Side-chain changes in a minibinder designed against a phage tail assembly chaperone

The target is a phage tail assembly chaperone from an unclassified Exiguobacterium.

Target sequence: MAKKTKLELLLGMKPVGNRDIYPSQRFKDAGAAITIRPITDEEFKAAQNLATDTSGEMDETVASLALIEKALVEPTVDELREATGALTNDAALRNQFLLGERAKISSEILSLSGLDMSFNAAVDEAKK

Starting binder sequence: SKELIEKRQKAYFIILLYTFALELNGVKEVFGVDGYSEEEQEELDELALRIFKEKLKTARKEFKEALQ

In silico complex, binder last:
């Protein structure tokens, strides 16, 4: 039986799947998981650009909303907006998730997307 | 080079979001949120956000000044 090459092993790996999470204890107590998917490099860049103002300052609350809008699968943001009657996707997210919950969800999206370099590694890269 | 600048910007964005999550959830863990209403939890979140933004501004200012 021929040995598999490292390339053949790589090509046989399944894609990263979706993740069910509880954004907070109140969601966990209610049994109300949400489902997120990994984002692409292009989606990450789009969220980064949206959250960055003309002076180059990045806004974490805008960034978290942008990532969640892209990655939320169950419910989708569109489903949430329509079901609740919110005027915008941002309003739908702000109405249904506390600020800390949105922060948690966005970190989970990054983790699921392979953007989970250790805090120390990210700090070291930023210092270069 | 453009590649280095983009790599640094990506790293800053990742650090920003992870520290954002850590600061907001760490405040809730320290004070405990059992029994707090959603309104009270939102008030804690807004306080934590203001503290986080002030820390971020100070750190960025000091870093820029150290490079001058």
């Amino acid at each position: 039986m021929a040995k598999k090459t490292k390339l053949e092993l790589l090509l046989g790996m399944k894609p990263v799947g979706n993740r069910d999470i509880y954004p907070s204890q109140r969601f966990k107590d209610a049994g109300a998981a949400i489902t997120i998917r990994p984002i692409t490099d292009e989606e990450f860049k789009a969220a980064q650009n949206l959250a960055t103002d003309t002076s180059g300052e990045m806004d974490e609350t805008v960034a978290s909303l942008a990532l969640i809008e892209k990655a939320l699968v169950e419910p989708t943001v569109d489903e949430l907006r329509e079901a609740t009657g919110a005027l915008t996707n941002d309003a739908a997210l702000r109405n249904q998730f506390l600020l800390g919950e949105r922060a948690k969800i966005s970190s989970e999206i990054l983790s699921l997307s392979g953007l989970d370099m250790s805090f120390n590694a990210a700090v070291d890269e930023a210092k270069k | 080079s453009k590649e280095l600048i983009e790599k640094r910007q990506k790293a800053y964005f990742i650090i920003l979001l992870y520290t954002f999550a850590l600061e907001l959830n760490g405040v809730k863990e320290v004070f405990g949120v059992d029994g707090y209403s959603e309104e009270e939890q939102e008030e804690l979140d807004e306080l934590a956000l203001r503290i986080f933004k002030e820390k971020l501004k100070t750190a960025r200012k000091e870093f820029k000044e150290a490079l001058q």

All structures and outcomes described here are model predictions, and none is an experimental result.

The first design combines Lys7Tyr and Ala21Val, in the binder's first helix, with Asp45Glu in its third. Lys7 forms a salt bridge with target Glu125, Ala21 rests on target Ala103, and Asp45 hydrogen-bonds to the target backbone at Leu99 and Gly100. Predicted affinity after these mutations is greatly reduced, and no reliable pose emerges. Lost charge pairing, crowding by valine or the extra length of glutamate could each be responsible.

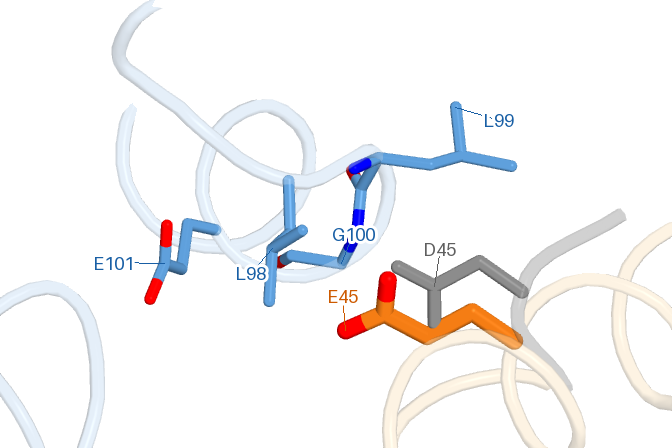
Asp45Glu near target Leu99 and Gly100, with the old side chain gray, the new one orange and target residues blue. These views use one predicted model apiece and draw its polar contacts as dashes; only those that persist from model to model count as bonds in the text.

Returning to the starting sequence, the next design makes Leu17Ile and Leu24Phe in the first helix. Leu17 lies against target Ala63 and Leu110, and Leu24 against target Leu99 and Gly100. This variant is predicted to be a weaker binder than the starting design. Its placement is uncertain, but both mutations preserve hydrophobicity, so shape may be the difficulty.

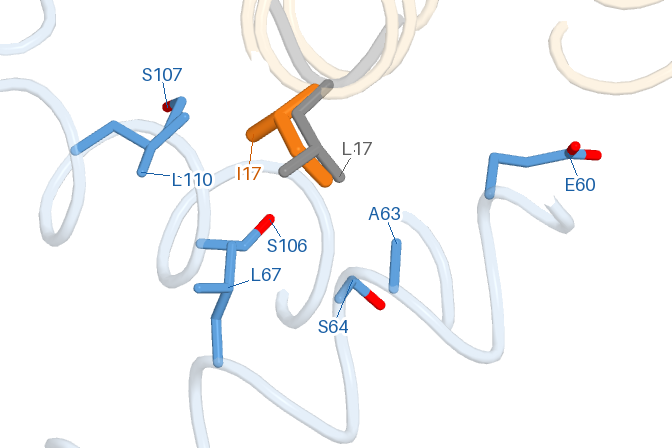
Leu17Ile among target Ala63, Ser64, Leu67 and Leu110.

Leu24Phe is then made alone, again replacing the leucine that meets target Leu99 and Gly100. Modelled engagement of the target wanes sharply, and the binder has no well-defined position. In this sequence context, the rigid ring is apparently hard to accommodate.

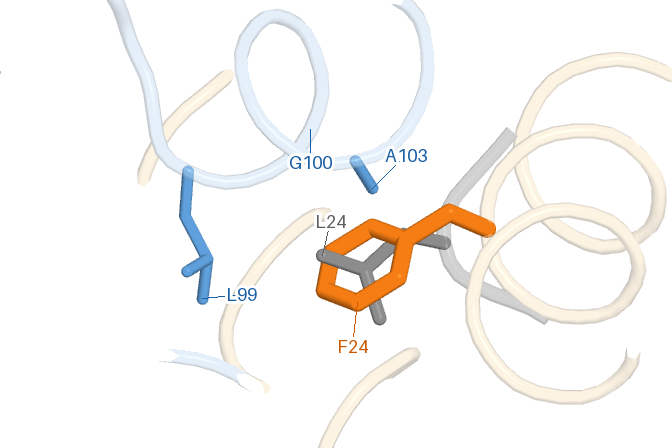
Leu24Phe beside target Leu99, Gly100 and Ala103.

The following design carries Gly35Asp, Glu38Asp and Arg60Lys. Binder Gly35, in a loop, has no steady target contact, while Glu38 and Arg60, in the third helix, form salt bridges with target Arg26 and Glu57, respectively. The binder is a weaker predicted hit than the starting design, with no trustworthy pose. Both helix mutations keep their charge but shorten its reach, and the loop loses a flexible glycine; any of these could matter.

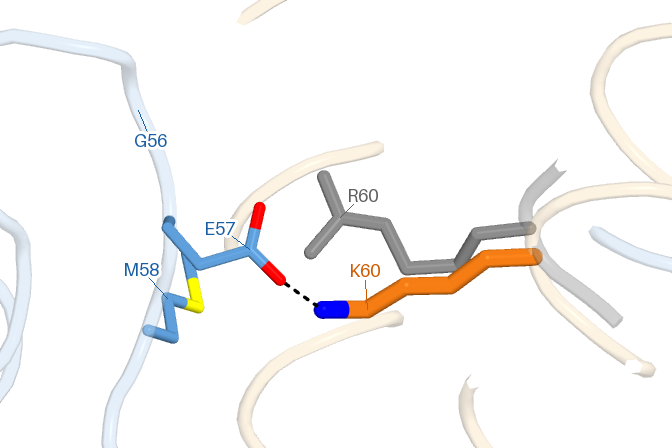
Arg60Lys near target Gly56, Glu57 and Met58.

Phe13Tyr is next paired with Leu49Ala. Phe13, in the binder's first helix, nestles among target Phe44, Ala47, Gln48, Met58 and Ala63, and Leu49, in the third, touches target Glu60, Thr61 and Leu99. The pair leaves the binder much weaker in prediction, and its docking is unresolved. A hydroxyl may be costly in a largely nonpolar pocket, although the packing surface removed at position 49 could equally explain the loss.

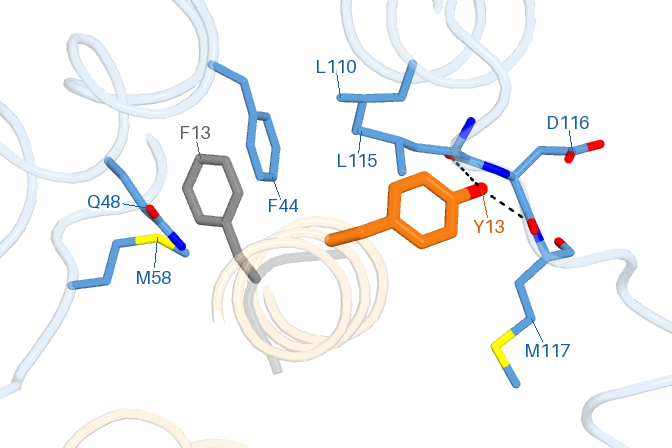
Phe13Tyr with target Phe44, Gln48, Met58 and Leu115.

Another design makes Phe13Met and Leu17Phe, changing the same pocket residue and its neighbor one turn along, which contacts target Ala63 and Leu110. Computed affinity is greatly reduced, and no dependable pose is found. Moving the aromatic bulk along the helix may underfill one site and crowd the other.

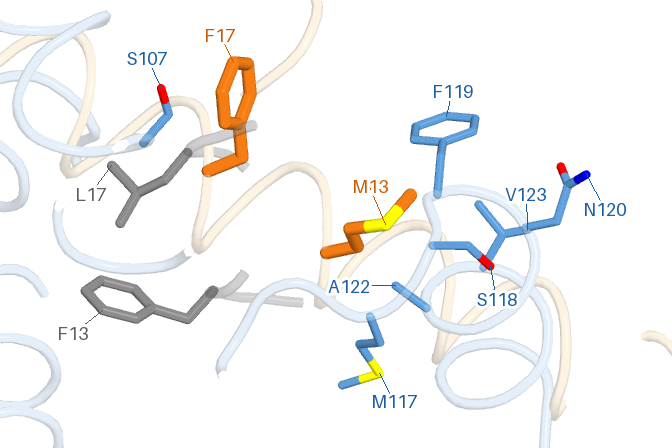
Leu17Phe and Phe13Met laid onto the earlier design's pose, with target Ser107, Met117 and Phe119.

Lys10Arg and Leu24Asp alter opposite ends of the first helix, where Lys10 leans on target Phe44 and Leu24 on target Leu99 and Gly100. The variant is expected to be a far weaker binder than the starting design. Its pose is undetermined. A carboxylate against a nonpolar patch is a plausible cause, though arginine's effect cannot be separated from it.

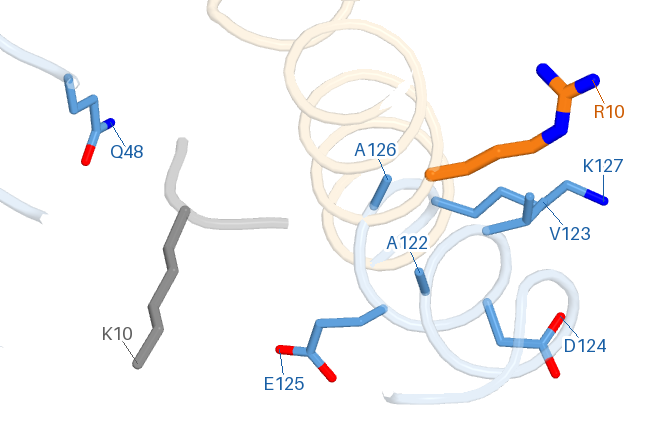
Lys10Arg laid onto the earlier design's pose, with target Gln48, Asp124 and Glu125.

Lys10Leu and Arg60Met replace two positive binder residues, the first touching target Phe44 and the second paired with target Glu57. Predicted engagement falls steeply, and the model cannot place the binder with confidence. Methionine cannot form the salt bridge, which may account for part of the loss.

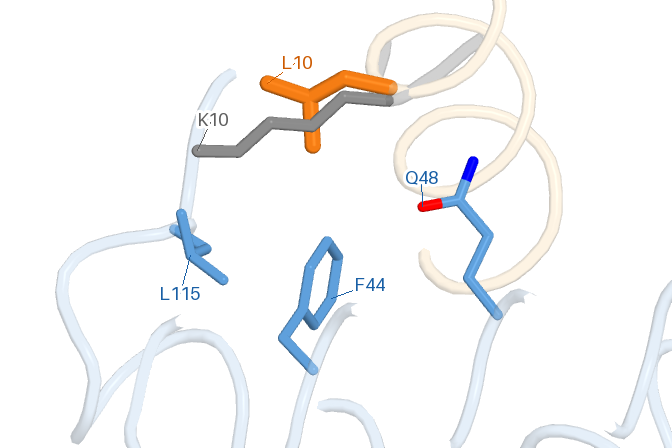
Lys10Leu beside target Phe44, Gln48 and Leu115.

The next design combines Leu16Met with Asp34Glu. Leu16, in the binder's first helix, contacts target Met58 and Glu60, whereas the loop residue Asp34 has no consistent partner. The binder is a stronger predicted hit than the starting design and becomes the best design so far. Met16 lies against target Met58, and Glu34 still makes no steady contact. Binder Leu17 now also reaches Met58 and binder Asn25 meets target Gly100, while binder Leu49 loses target Glu60. Flexible methionine may let the helix settle more closely, but neither mutation is tested alone, and both are carried forward.

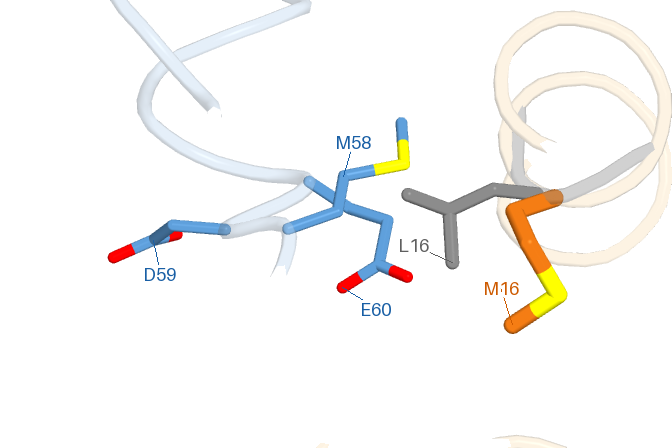
Leu16Met beside target Met58, Asp59 and Glu60.

On this background, Lys10Ala trims the side chain that lies against target Phe44. The mutation leaves the binder much weaker by prediction. Ala10 still touches Phe44, but binder Asn25 loses target Gly100, and binder Arg60 loses a hydrogen bond to the backbone of target Met58. These distant changes suggest a loosened fit that the local contact does not explain.

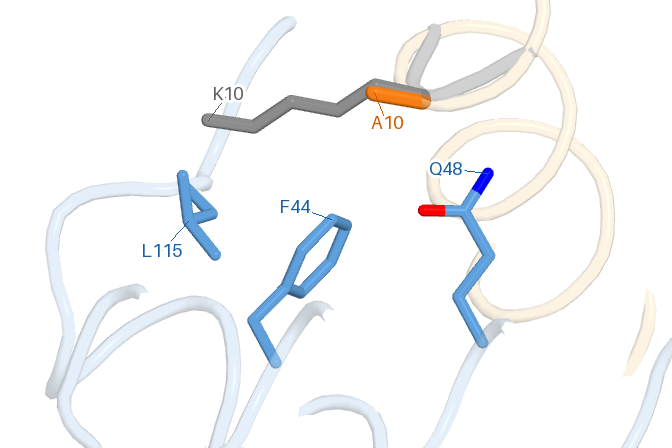
Lys10Ala with target Phe44, Gln48 and Leu115.

Glu38Asp is now made alone, shortening a third-helix residue that pairs with target Arg26 and rests on target Leu98. Predicted affinity is greatly reduced relative to the best design so far, and no reliable pose remains. Aspartate may be too short to serve both partners, and it is also less favorable in a helix.

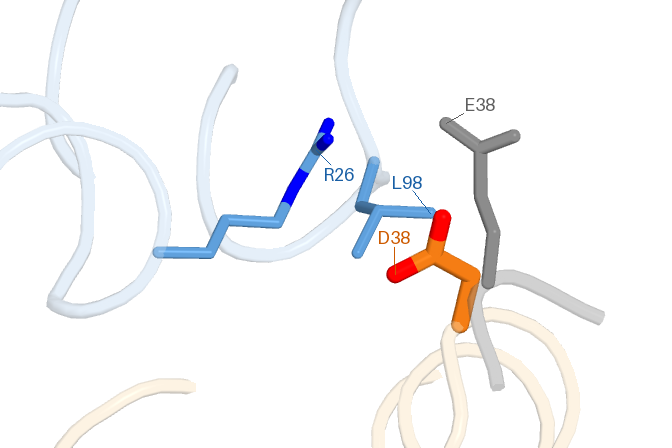
Glu38Asp near target Arg26 and Leu98.

Leu24Phe is next made in the binder carrying Met16 and Glu34, where Leu24 still contacts target Leu99 and Gly100. This variant is predicted to be a far stronger binder than the best design so far, and it takes that place. Phe24 keeps both partners while the pose shifts. Binder Glu6 gains a salt bridge with target Lys45, and binder Gln9 trades a backbone hydrogen bond with target Gln48 for hydrogen bonds to target Asn49 and Thr52. Binder Leu17 and Ala21 lose target Met58 and Ala103, respectively. The ring may reseat the helix and bring its other end within reach of polar partners. Because the same mutation fares badly in the starting sequence, its benefit appears to depend on Met16, Glu34 or both.

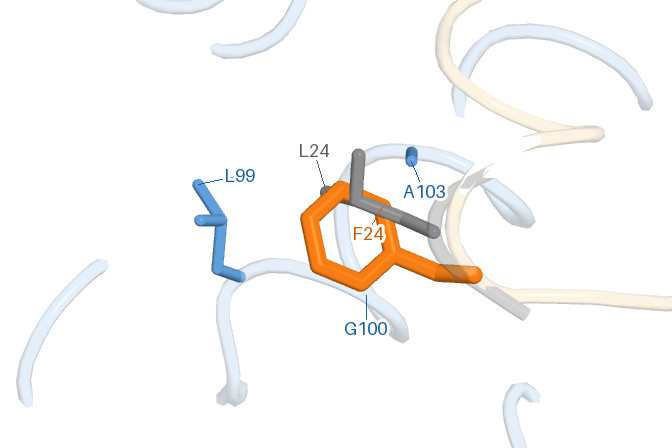
Leu24Phe against target Leu99, Gly100 and Ala103.

The following design adds Tyr12Phe, Met16Glu and Asn25Gly. In the binder's first helix, Tyr12 lies on target Met58 and hydrogen-bonds to its backbone, and Met16 spans target Met58, Asp59 and Glu60. Asn25, in the adjoining loop, bonds to the backbone of target Gly100. Computed engagement wanes sharply, and the binder adopts a different pose. Phe12 moves to target Met117, Ser118, Phe119 and Ala122; Glu16 touches target Leu115 and hydrogen-bonds to target Ser107; and Gly25 only grazes target Phe44, Lys45 and Gln48. Removing two hydrogen-bonding groups and putting negative charge beside an acidic patch may together undo the earlier arrangement.

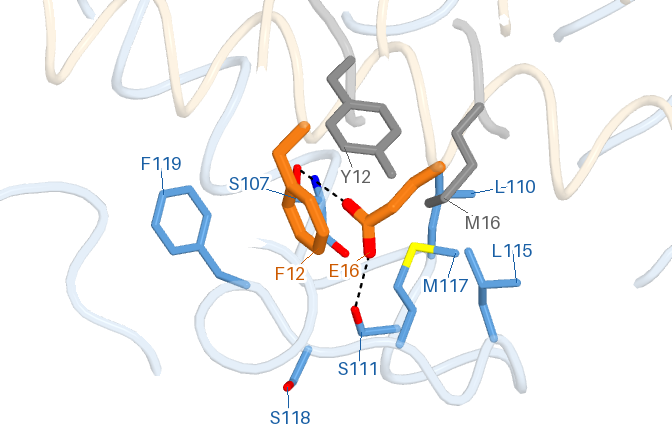
Met16Glu and Tyr12Phe, with the old binder laid onto the new pose, near target Ser107, Leu115, Met117 and Phe119.

Lys10Ala, Glu29Ala and Ala48Gly shorten one side chain in each binder helix. Lys10 touches target Phe44 and bonds through its backbone to target Gln48, Glu29 makes a salt bridge and a backbone hydrogen bond with target Lys104, and Ala48 rests on target Phe119. The binder is a stronger predicted hit than the best design so far, and all three mutations are kept. Ala10 retains both contacts, Ala29 keeps only the backbone bond, and Gly48 just brushes Phe119, while binder Asn25 gains contact with Lys104. Smaller residues may allow a closer approach, but the contacts do not clearly explain the gain. Lys10Ala cannot be given the credit, especially as it is harmful alone in an earlier background.

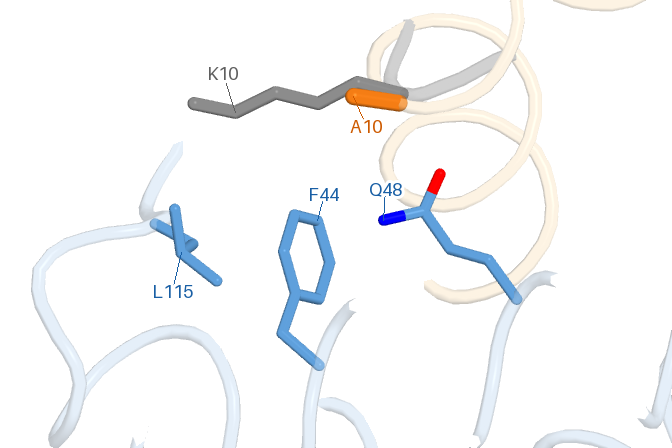
Lys10Ala near target Phe44, Gln48 and Leu115.

Phe31Val then replaces a ring in the binder's second helix that lies against target Met117 and Phe119. The mutation leaves the binder much weaker in the model. The pose changes, and Val31 has no steady target contact, suggesting that valine is too short to hold this hydrophobic patch.

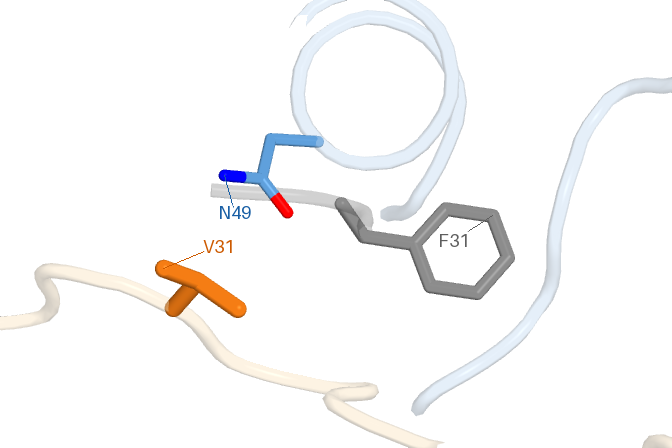
Phe31Val, with the old binder laid onto the new pose, and target Asn49.

Another design pairs Phe13Val with Ala29Trp. Binder Phe13 fills its pocket, which now includes target Leu67, and binder Ala29 bonds through its backbone to target Lys104. Expected affinity is greatly reduced against the best design so far, and the binder's position is uncertain. Valine probably leaves a cavity, while tryptophan may obstruct the approach to Lys104.

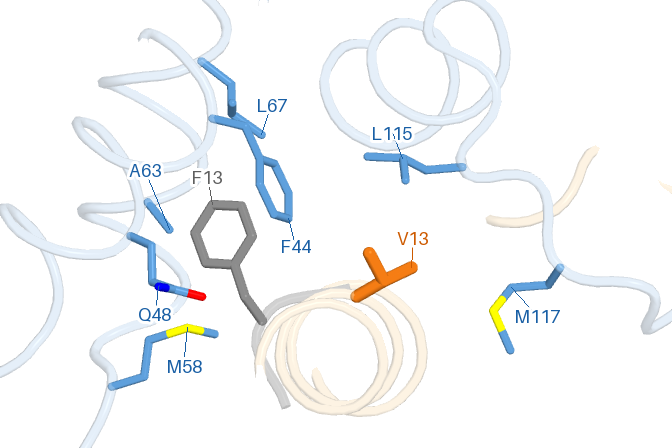
Phe13Val among target Phe44, Gln48, Met58, Ala63 and Leu67.

Phe31Pro also removes the ring that meets target Met117 and Phe119. This variant is predicted to be a weaker binder than the best design so far. The backbones of binder Pro31 and Gly32 hydrogen-bond to those of target Phe119 and Asn120, respectively. Binder Val30 gains Phe119, binder Leu17 gains target Leu67, and binder Glu23 no longer sits close to the like-charged target Glu60. These changes may soften the loss compared with valine, but apparently do not replace the aromatic packing.

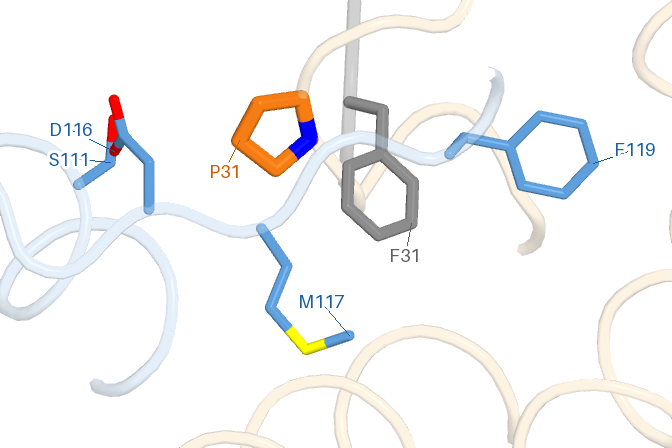
Phe31Pro with target Ser111, Asp116, Met117 and Phe119.

The best design overall carries Lys10Ala, Leu16Met, Leu24Phe, Glu29Ala, Asp34Glu and Ala48Gly. It is predicted to bind far better than the starting design, through a confidently modelled interface.

Final binder sequence: SKELIEKRQAAYFIIMLYTFALEFNGVKAVFGVEGYSEEEQEELDELGLRIFKEKLKTARKEFKEALQ

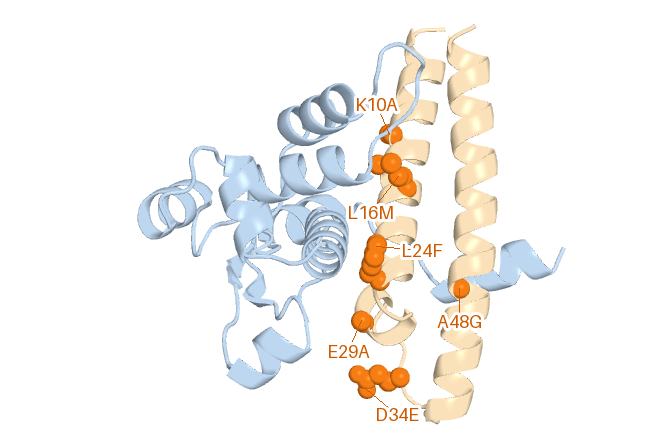
The final complex, with the target pale blue, the binder pale orange and side chains that differ from the start as orange spheres.

For this target, the predictions favor a first helix with a hydrophobic face and aromatic anchors. Binder Phe13 fills the pocket around target Phe44, Met58, Ala63 and Leu67, Leu17 meets target Ala63 and Leu110, and Tyr18 lies on target Leu110 and Met117 while bonding to nearby backbone. Binder Phe20 and Phe24 cover target Leu99, with Phe24 favored only in the background containing Met16 and Glu34. A second patch, at target Met117 and Phe119, favors a large nonpolar residue such as phenylalanine at binder position 31.

Around this core, the best model has polar side chains at binder Gln9, Tyr12 and Asn25 for hydrogen bonding, and positive charges at binder Lys55, facing target Glu125, and at Arg60 and Lys64, facing target Glu57. The predictions argue against shrinking Phe31 and, in the earlier pose, shortening Glu38. More tentatively, since these mutations come only in combinations, they disfavor replacing Phe13, Leu17 or Arg60 and placing acids at binder positions 16 or 24. Changes at binder positions 10 and 24 are best judged in the sequence that will carry them.